The target is a polyketide cyclase from Natrialbaceae: MSDDRPVAVTLENRLMSNGYYVTDYEETDGGIDLTYEAVSESETVTSHEVGVVVRTVLTIDDEREDWNPGRLEVTSTTTDGSVRGRWHVEASWFRELAGGLSSLEFSERVLETVRTPLEE

The starting binder is a nanobody, numbered sequentially along its chain: EVQLVESGGGVVQPGGSLRLSCAASGFTFSSSIMYWYRQAAGIERELIAAISDDGGIGYVDSVKGRFTISRDNSENTMYLQMNSLRAEDTGLYYCARRRYGGPGRPTIRRRDFSWGQGTLVTVSS

The predicted pose of the binder on its target:
């Protein structure tokens, strides 16, 4: 129970335990830009890691009265810095989830945003 | 000012062991995530292990099962126990503490760490 710790540090800490190492984090006027390295993952973003990151963000949001994620922009990389993919969550999707949107429908929306370098 | 001083490096045969230490000062060690990186000749520094202030631990695959990271908050010291050393483990080993942007809205940037000077590990032959 530590509401005094910055979100960046909390997110770094919790994702590290799942094998995802935050390398860039910035709060912008509409949300968050996040980059992390994945260890021992496929060459492209997986649905599992998207779920881990989203769940972590949702948990932090639930724990904090003074913070919400807004729009979440995510880049996933290998440990040598190669891009594994990019994805995002619109701020409105977080609000709709709280308002009753099913977890399945929410997840489908997020997964549809995934772009990888090979899909260009 | 942040100071990180690594020690414990040396020359060892393949299969041998070394224990590295990182003495820290100039920040609240007990609330910081701490990292070990290494750098072989001609290669960028690479993450090898990390330890959070609340006991979370991560390793890259190449060292899992051989290296153990630990910390002693009462001594402001982080350790790396390295067993079953291989020639590929040769390099400079750095401890690191992430530098965050301003206090109100912290940022993280890749490789924005306070670094020690490094301690050399040579696995001969």
């Amino acid at each position: 129970m530590s509401d005094d710790r910055p979100v960046a540090v909390t997110l770094e800490n919790r994702l590290m335990s799942n094998g995802y190492y935050v390398t860039d984090y910035e709060e912008t006027d509409g949300g968050i830009d996040l980059t992390y390295e994945a260890v021992s993952e496929s060459e492209t973003v997986t649905s599992h890691e998207v779920g881990v990151v989203v769940r972590t963000v949702l948990t932090i949001d639930d724990e904090r009265e003074d913070w919400n994620p807004g729009r979440l922009e995510v880049t996933s990389t290998t440990t040598d810095g190669s891009v594994r993919g990019r994805w995002h969550v619109e701020a409105s999707w977080f609000r709709e989830l709280a308002g009753g949107l099913s977890s399945l429908e929410f997840s489908e929306r997020v997964l549809e945003t995934v772009r990888t370098p090979l899909e260009e | 000012e942040v100071q990180l001083v690594e020690s414990g490096g040396g020359v060892v045969q393949p299969g041998g062991s070394l224990r590295l230490s990182c003495a820290a000062s100039g920040f609240t060690f007990s609330s910081s995530i701490m990292y070990w990186y290494r750098q072989a000749a001609g290669i960028e520094r690479e993450l090898i292990a990390a330890i959070s202030d609340d006991g979370g631990i991560g390793y890259v695959d190449s060292v899992k099962g051989r290296f153990t990271i630990s910390r002693d908050n009462s001594e402001n010291t982080m350790y790396l126990q390295m067993n079953s050393l291989r020639a590929e483990d040769t390099g400079l080993y750095y401890c690191a503490r992430r530098r965050y942007g301003g206090p109100g809205r912290p940022t993280i940037r890749r490789r924005d760490f306070s670094w020690g000077q490094g301690t050399l590990v040579t696995v001969s032959s």

Every structure here, and every gain, loss or lack of change in binding, is computed rather than measured.

How would you sum up the predicted effect on binding of the binder substitutions G56W and R109N? A steep decline. G56 in CDR2 originally grazes target M16 and S17, while R109 in CDR3 grazes target T23 and D24. The variant cannot be placed reliably on the target. Tryptophan may crowd the target helix, but this trial cannot separate the two substitutions.

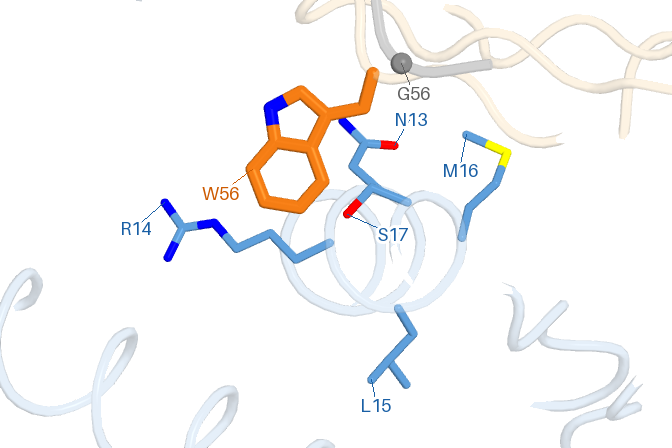
G56W near target N13, M16 and S17, with the old side chain gray, the new one orange and target residues blue. The close-ups each come from a single predicted structure, whose polar contacts are dashed; only those that persist from model to model count as bonds in the text.

What would you expect I57Y to do to the strength of binding, if anything? Probably nothing, as the prediction hardly moves. Isoleucine and tyrosine both just brush target M16 from this CDR2 position, so the ring adds no useful contact. The starting design remains the parent sequence.

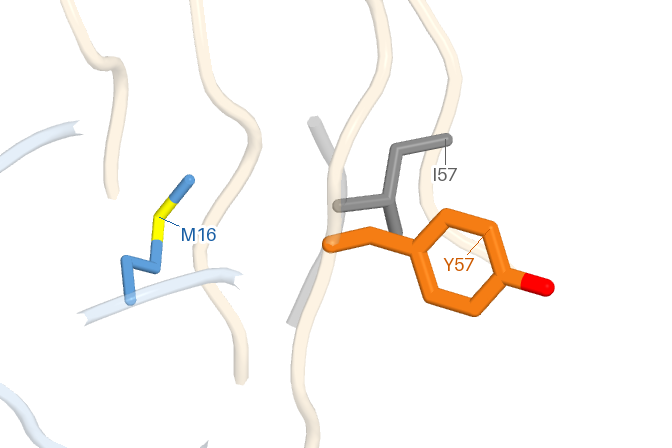
I57Y beside target M16.

If we make G56N and P106N, do we lose affinity? No, we are predicted to gain it, and both enter the parent sequence. Where glycine offered little, N56 packs against target M16 and hydrogen-bonds to target N13, including its backbone. In CDR3, N106 trades proline's packing on target P6 for light contacts. Elsewhere, binder D54 and Y59 gain hydrogen bonds to target N13 and Y21 respectively, binder V60 meets target V39, and binder T107 stops packing on target E26. An amide at 56 plausibly suits the polar N13, though neither substitution can be credited alone.

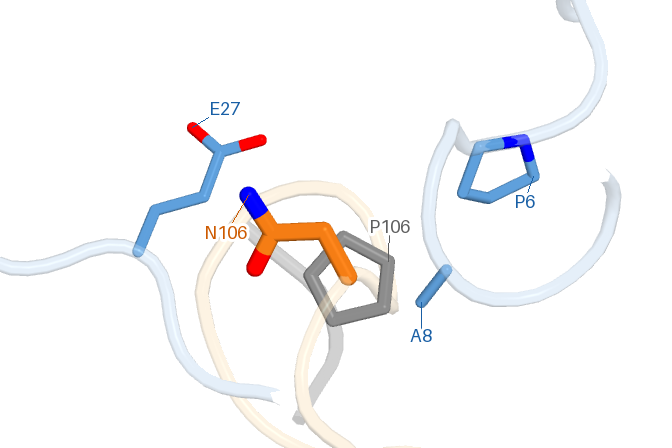
P106N with target P6, A8 and E27.

Is binding to the target lower or higher after S52H? Much lower, by prediction. Binder S52 in CDR2 hydrogen-bonds to target N13 and nestles against N13 and M16. Histidine leaves no dependable binding pose, suggesting that a ring cannot fit where the small hydroxyl sits.

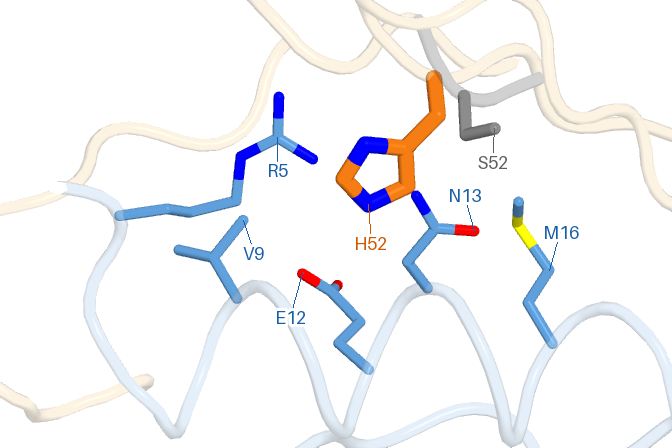
S52H with target E12, N13 and M16.

What is the predicted binding consequence of I51L? None. Either isomer at this CDR2 position only skims target M16, so moving the side chain's branch changes little at the interface. The parent sequence keeps I51.

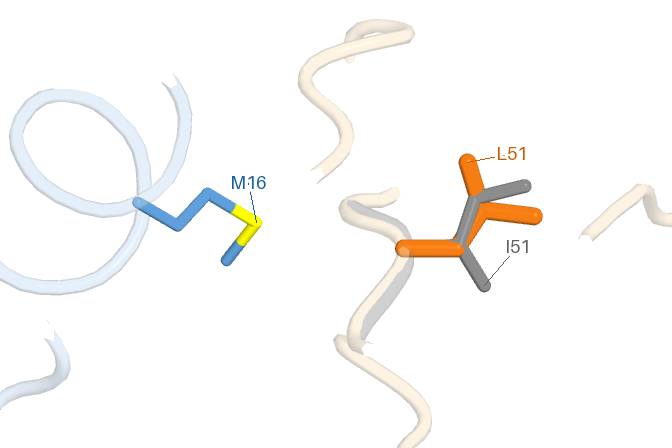
I51L beside target M16.

What, if anything, should G58D do to binding strength? It is expected to weaken it greatly. G58 in CDR2 lies lightly against target M16 and Y21. Aspartate gains a hydrogen bond to Y21, but binder I33 and S52 lose their packing on M16, and S52 loses its hydrogen bond to target N13. A charge beside this largely nonpolar patch may push the binder out of position.

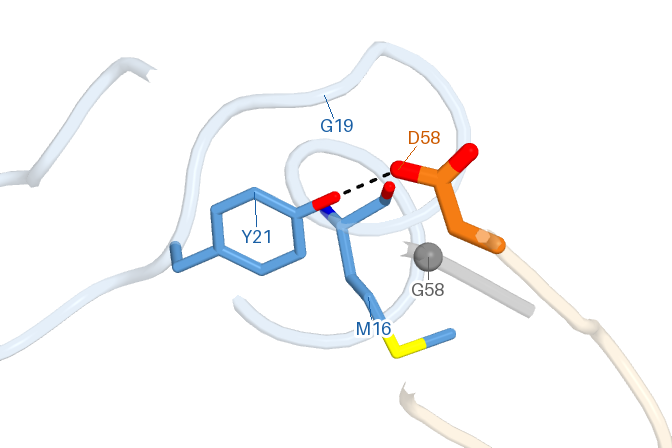
G58D with target M16, G19 and Y21.

Does making G58Y cost us affinity? No, modelled affinity is about the same. Unlike glycine, tyrosine packs against target Y21 and V39. Binder Y35 and Y37 also gain contacts with target Y21, and binder N56 with target S17, but binder D54 and N56 lose their hydrogen bonds to target N13. The gains and losses appear to cancel, and G58 stays. Since a large ring is tolerated, aspartate's problem is more likely charge than size.

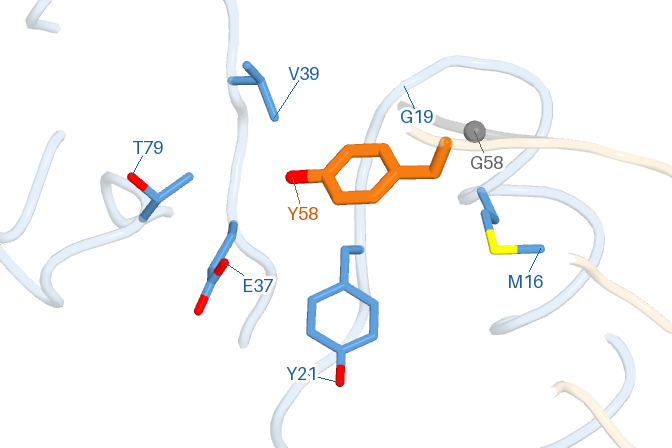
G58Y with target M16, Y21 and V39.

After S31T, is binding lower or higher? Neither, as it is predicted to be essentially the same. S31 in CDR1 has only a glancing contact with target R5, and threonine makes no consistent contact, so there seems little to lose. S31 is retained.

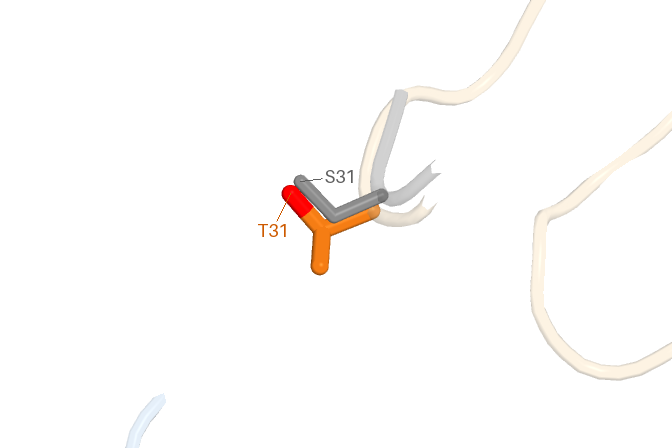
S31T, with no target residue close enough to be drawn.

How would you briefly describe the effect of Y59V with R98K on binding? A large predicted decline. Binder Y59 in CDR2 hydrogen-bonds through its backbone to target Y21. Binder R98 in CDR3 forms a salt bridge with target E12 and a hydrogen bond to the backbone of target V22. The variant has no convincing pose. Lysine keeps the charge but may fail to span both partners as arginine's broad tip does, although valine could also be responsible.

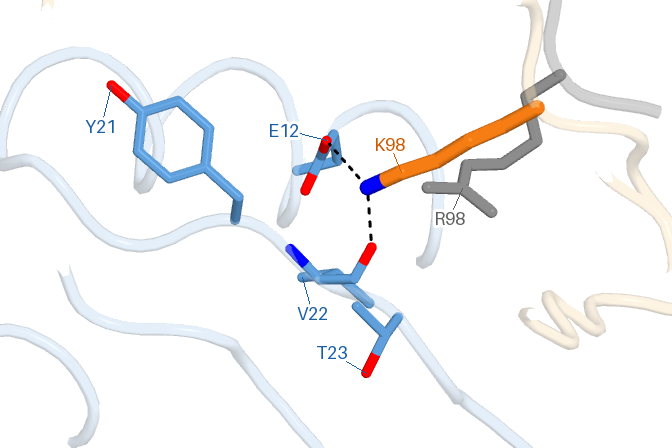
R98K with target E12, Y21, V22 and T23.

What would you expect of R105S for binding strength? It is predicted to weaken it severely. Both residues make only faint contact with target P6 from CDR3. Elsewhere, binder V60 loses its packing on target V39, and binder R109 its salt bridge with target E26. The contacts at 105 itself do not explain so large a drop.

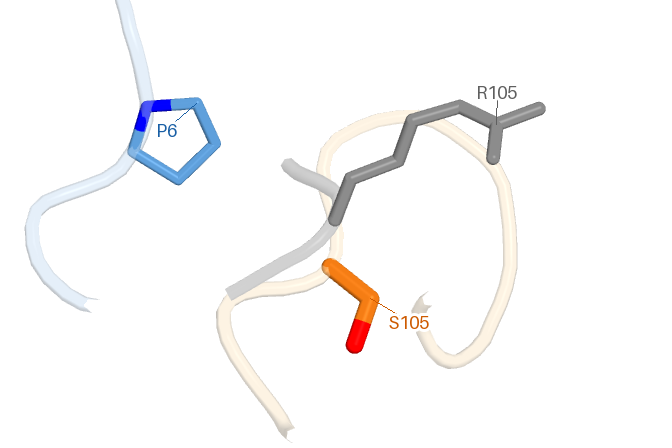
R105S beside target P6.

If we make S52Q and D53W together, do we lose affinity? Yes, computed affinity falls sharply. In the parent sequence, S52 fits against target N13 and M16, and its CDR2 neighbour D53 forms a salt bridge with target R5. The variant finds no reliable pose, which could reflect added bulk, the lost charge or both.

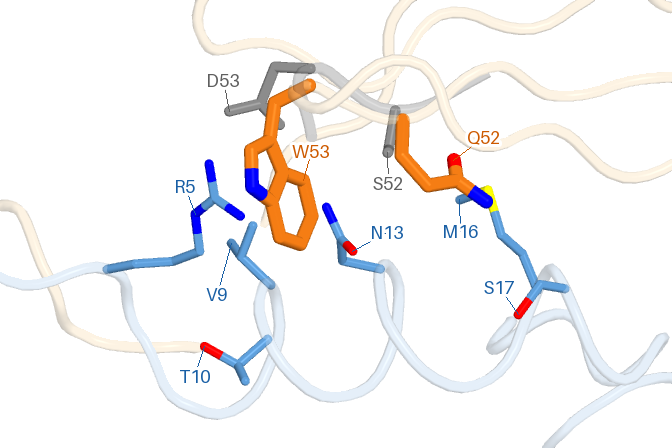
S52Q and D53W laid onto the parent sequence's pose, near target R5, N13 and M16.

Is binding lower or higher with S52Q alone? Far lower in the prediction, again without a trustworthy pose. Replacing the serine that contacts target N13 and M16 is therefore damaging enough by itself, and the effect of D53W remains unknown. Glutamine and histidine can both form hydrogen bonds, so their shared problem is probably size.

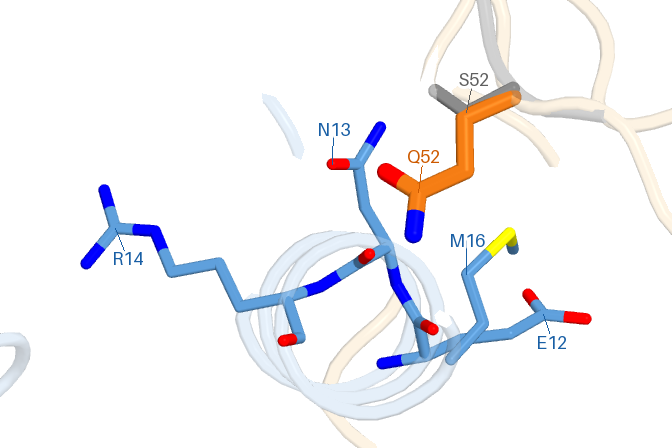
S52Q laid onto the parent sequence's pose, near target E12, N13 and M16.

In a word or two, what does N56W do to predicted binding? Steep decline. Asparagine hydrogen-bonds to target N13 and rests on M16, whereas the tryptophan variant cannot be positioned with confidence. The bulky indole probably cannot reproduce the amide's bonds, which also makes G56W a plausible culprit in the first trial.

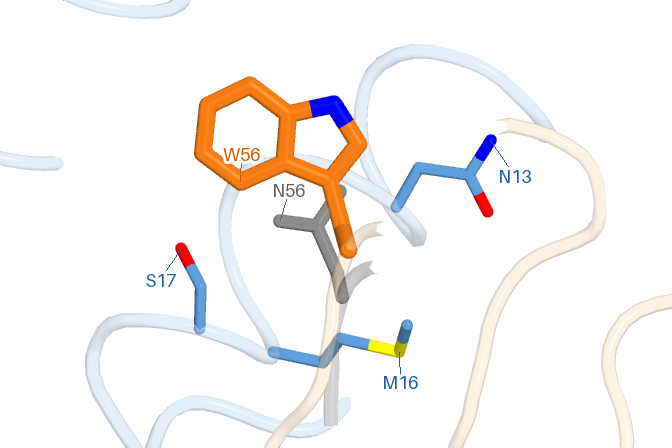
N56W with target N13, M16 and S17.

What do you expect Y59L and I108W to do to binding, if anything? They are predicted to weaken it greatly, leaving no settled pose. Binder I108 in CDR3 sits between the target's helix (A8, E12) and strand (V22 to Y25), pairing backbones with Y25. Tryptophan may overfill that groove. However, leucine could disturb the backbone bond from binder Y59 to target Y21, so the cause is unresolved.

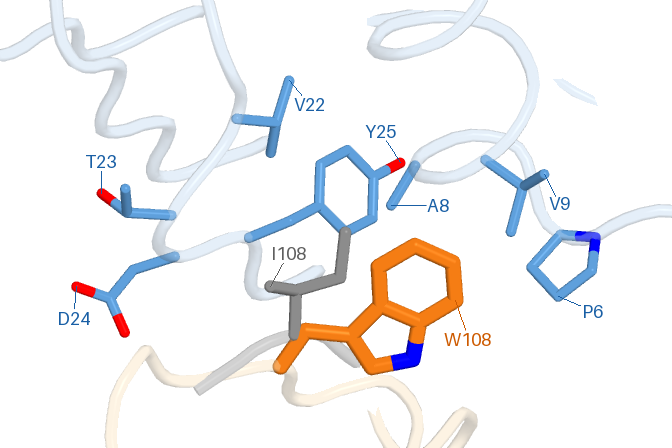
I108W with target A8 and V22 to Y25.

Do we give up affinity by making R105G? No, predicted affinity rises, and G105 joins the parent sequence. Arginine only brushes target P6, while glycine brushes P6 and V9, and binder N56 gains packing on target S17. Since serine fares so poorly here, removing arginine cannot be the whole explanation. Glycine may allow a loop shape that the other two disfavor.

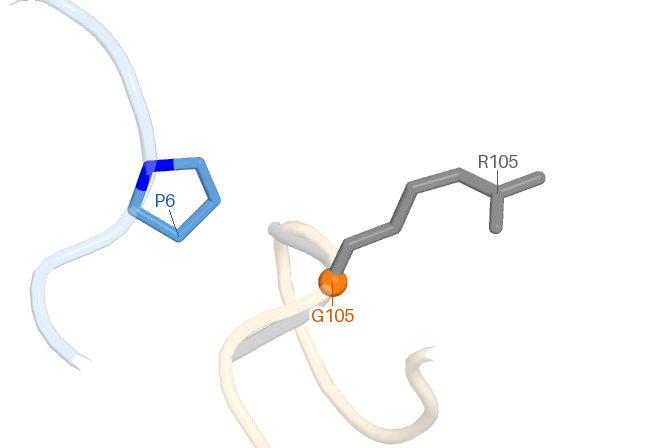
R105G beside target P6.

Is binding to the target lower or higher after D54E? Higher, by prediction, and the substitution is kept. In the parent sequence, D54 in CDR2 now scarcely reaches target N13. Glutamate packs against it and forms a salt bridge with target R5, probably because its extra methylene carries the charge farther. The backbone of binder S31 also gains a hydrogen bond to R5, while binder N56 loses its packing on target S17.

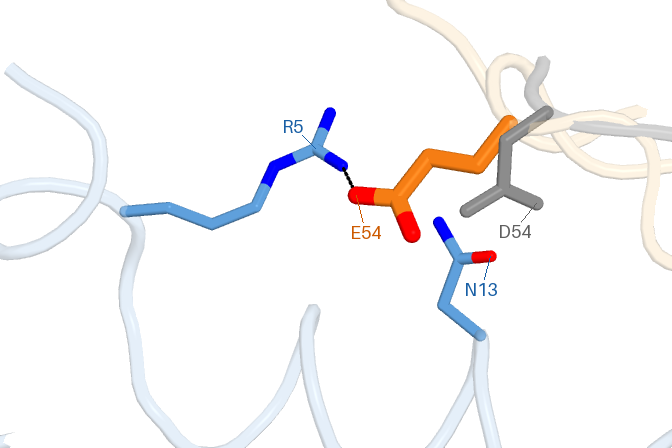
D54E with target R5 and N13.

The best design, predicted to bind far better than the start, carries D54E, G56N, R105G and P106N: EVQLVESGGGVVQPGGSLRLSCAASGFTFSSSIMYWYRQAAGIERELIAAISDEGNIGYVDSVKGRFTISRDNSENTMYLQMNSLRAEDTGLYYCARRRYGGPGGNTIRRRDFSWGQGTLVTVSS

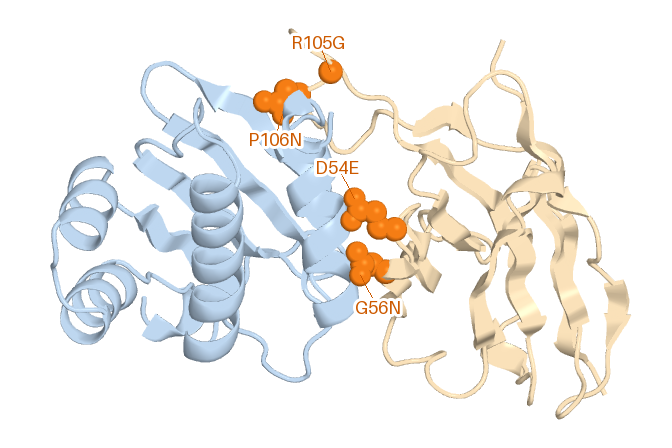
The final complex, with the target pale blue, the binder pale orange and side chains that differ from the start as orange spheres.

Against this target, the predictions favor a binder that holds both the helix and the neighbouring strand. Along the helix, they favor a small serine at binder position 52 and an amide at 56 for target N13 and M16, with acids at 53 and 54 reaching target R5 in the adjacent loop. Nonpolar binder residues I33, L47 and A50 cover target M16 and Y21, while binder Y35, R98 and Y100 supply hydrogen bonds and a positive charge to target E12.

Along the strand, the favored design fills the groove with binder I108, pairs backbones through I108 and R110, and uses R110 for a salt bridge to target E37. Nearby it has glycine at 105 and asparagine at 106, which in the final complex hydrogen-bonds to target E27 and the backbone of target V7 and A8.

The predictions disfavor larger side chains at binder position 52, tryptophan at 56, aspartate at 58 and serine at 105. R98K and I108W are suspect but appear only alongside substitutions at 59, while S31T, I51L, I57Y and G58Y are tolerated without predicted benefit.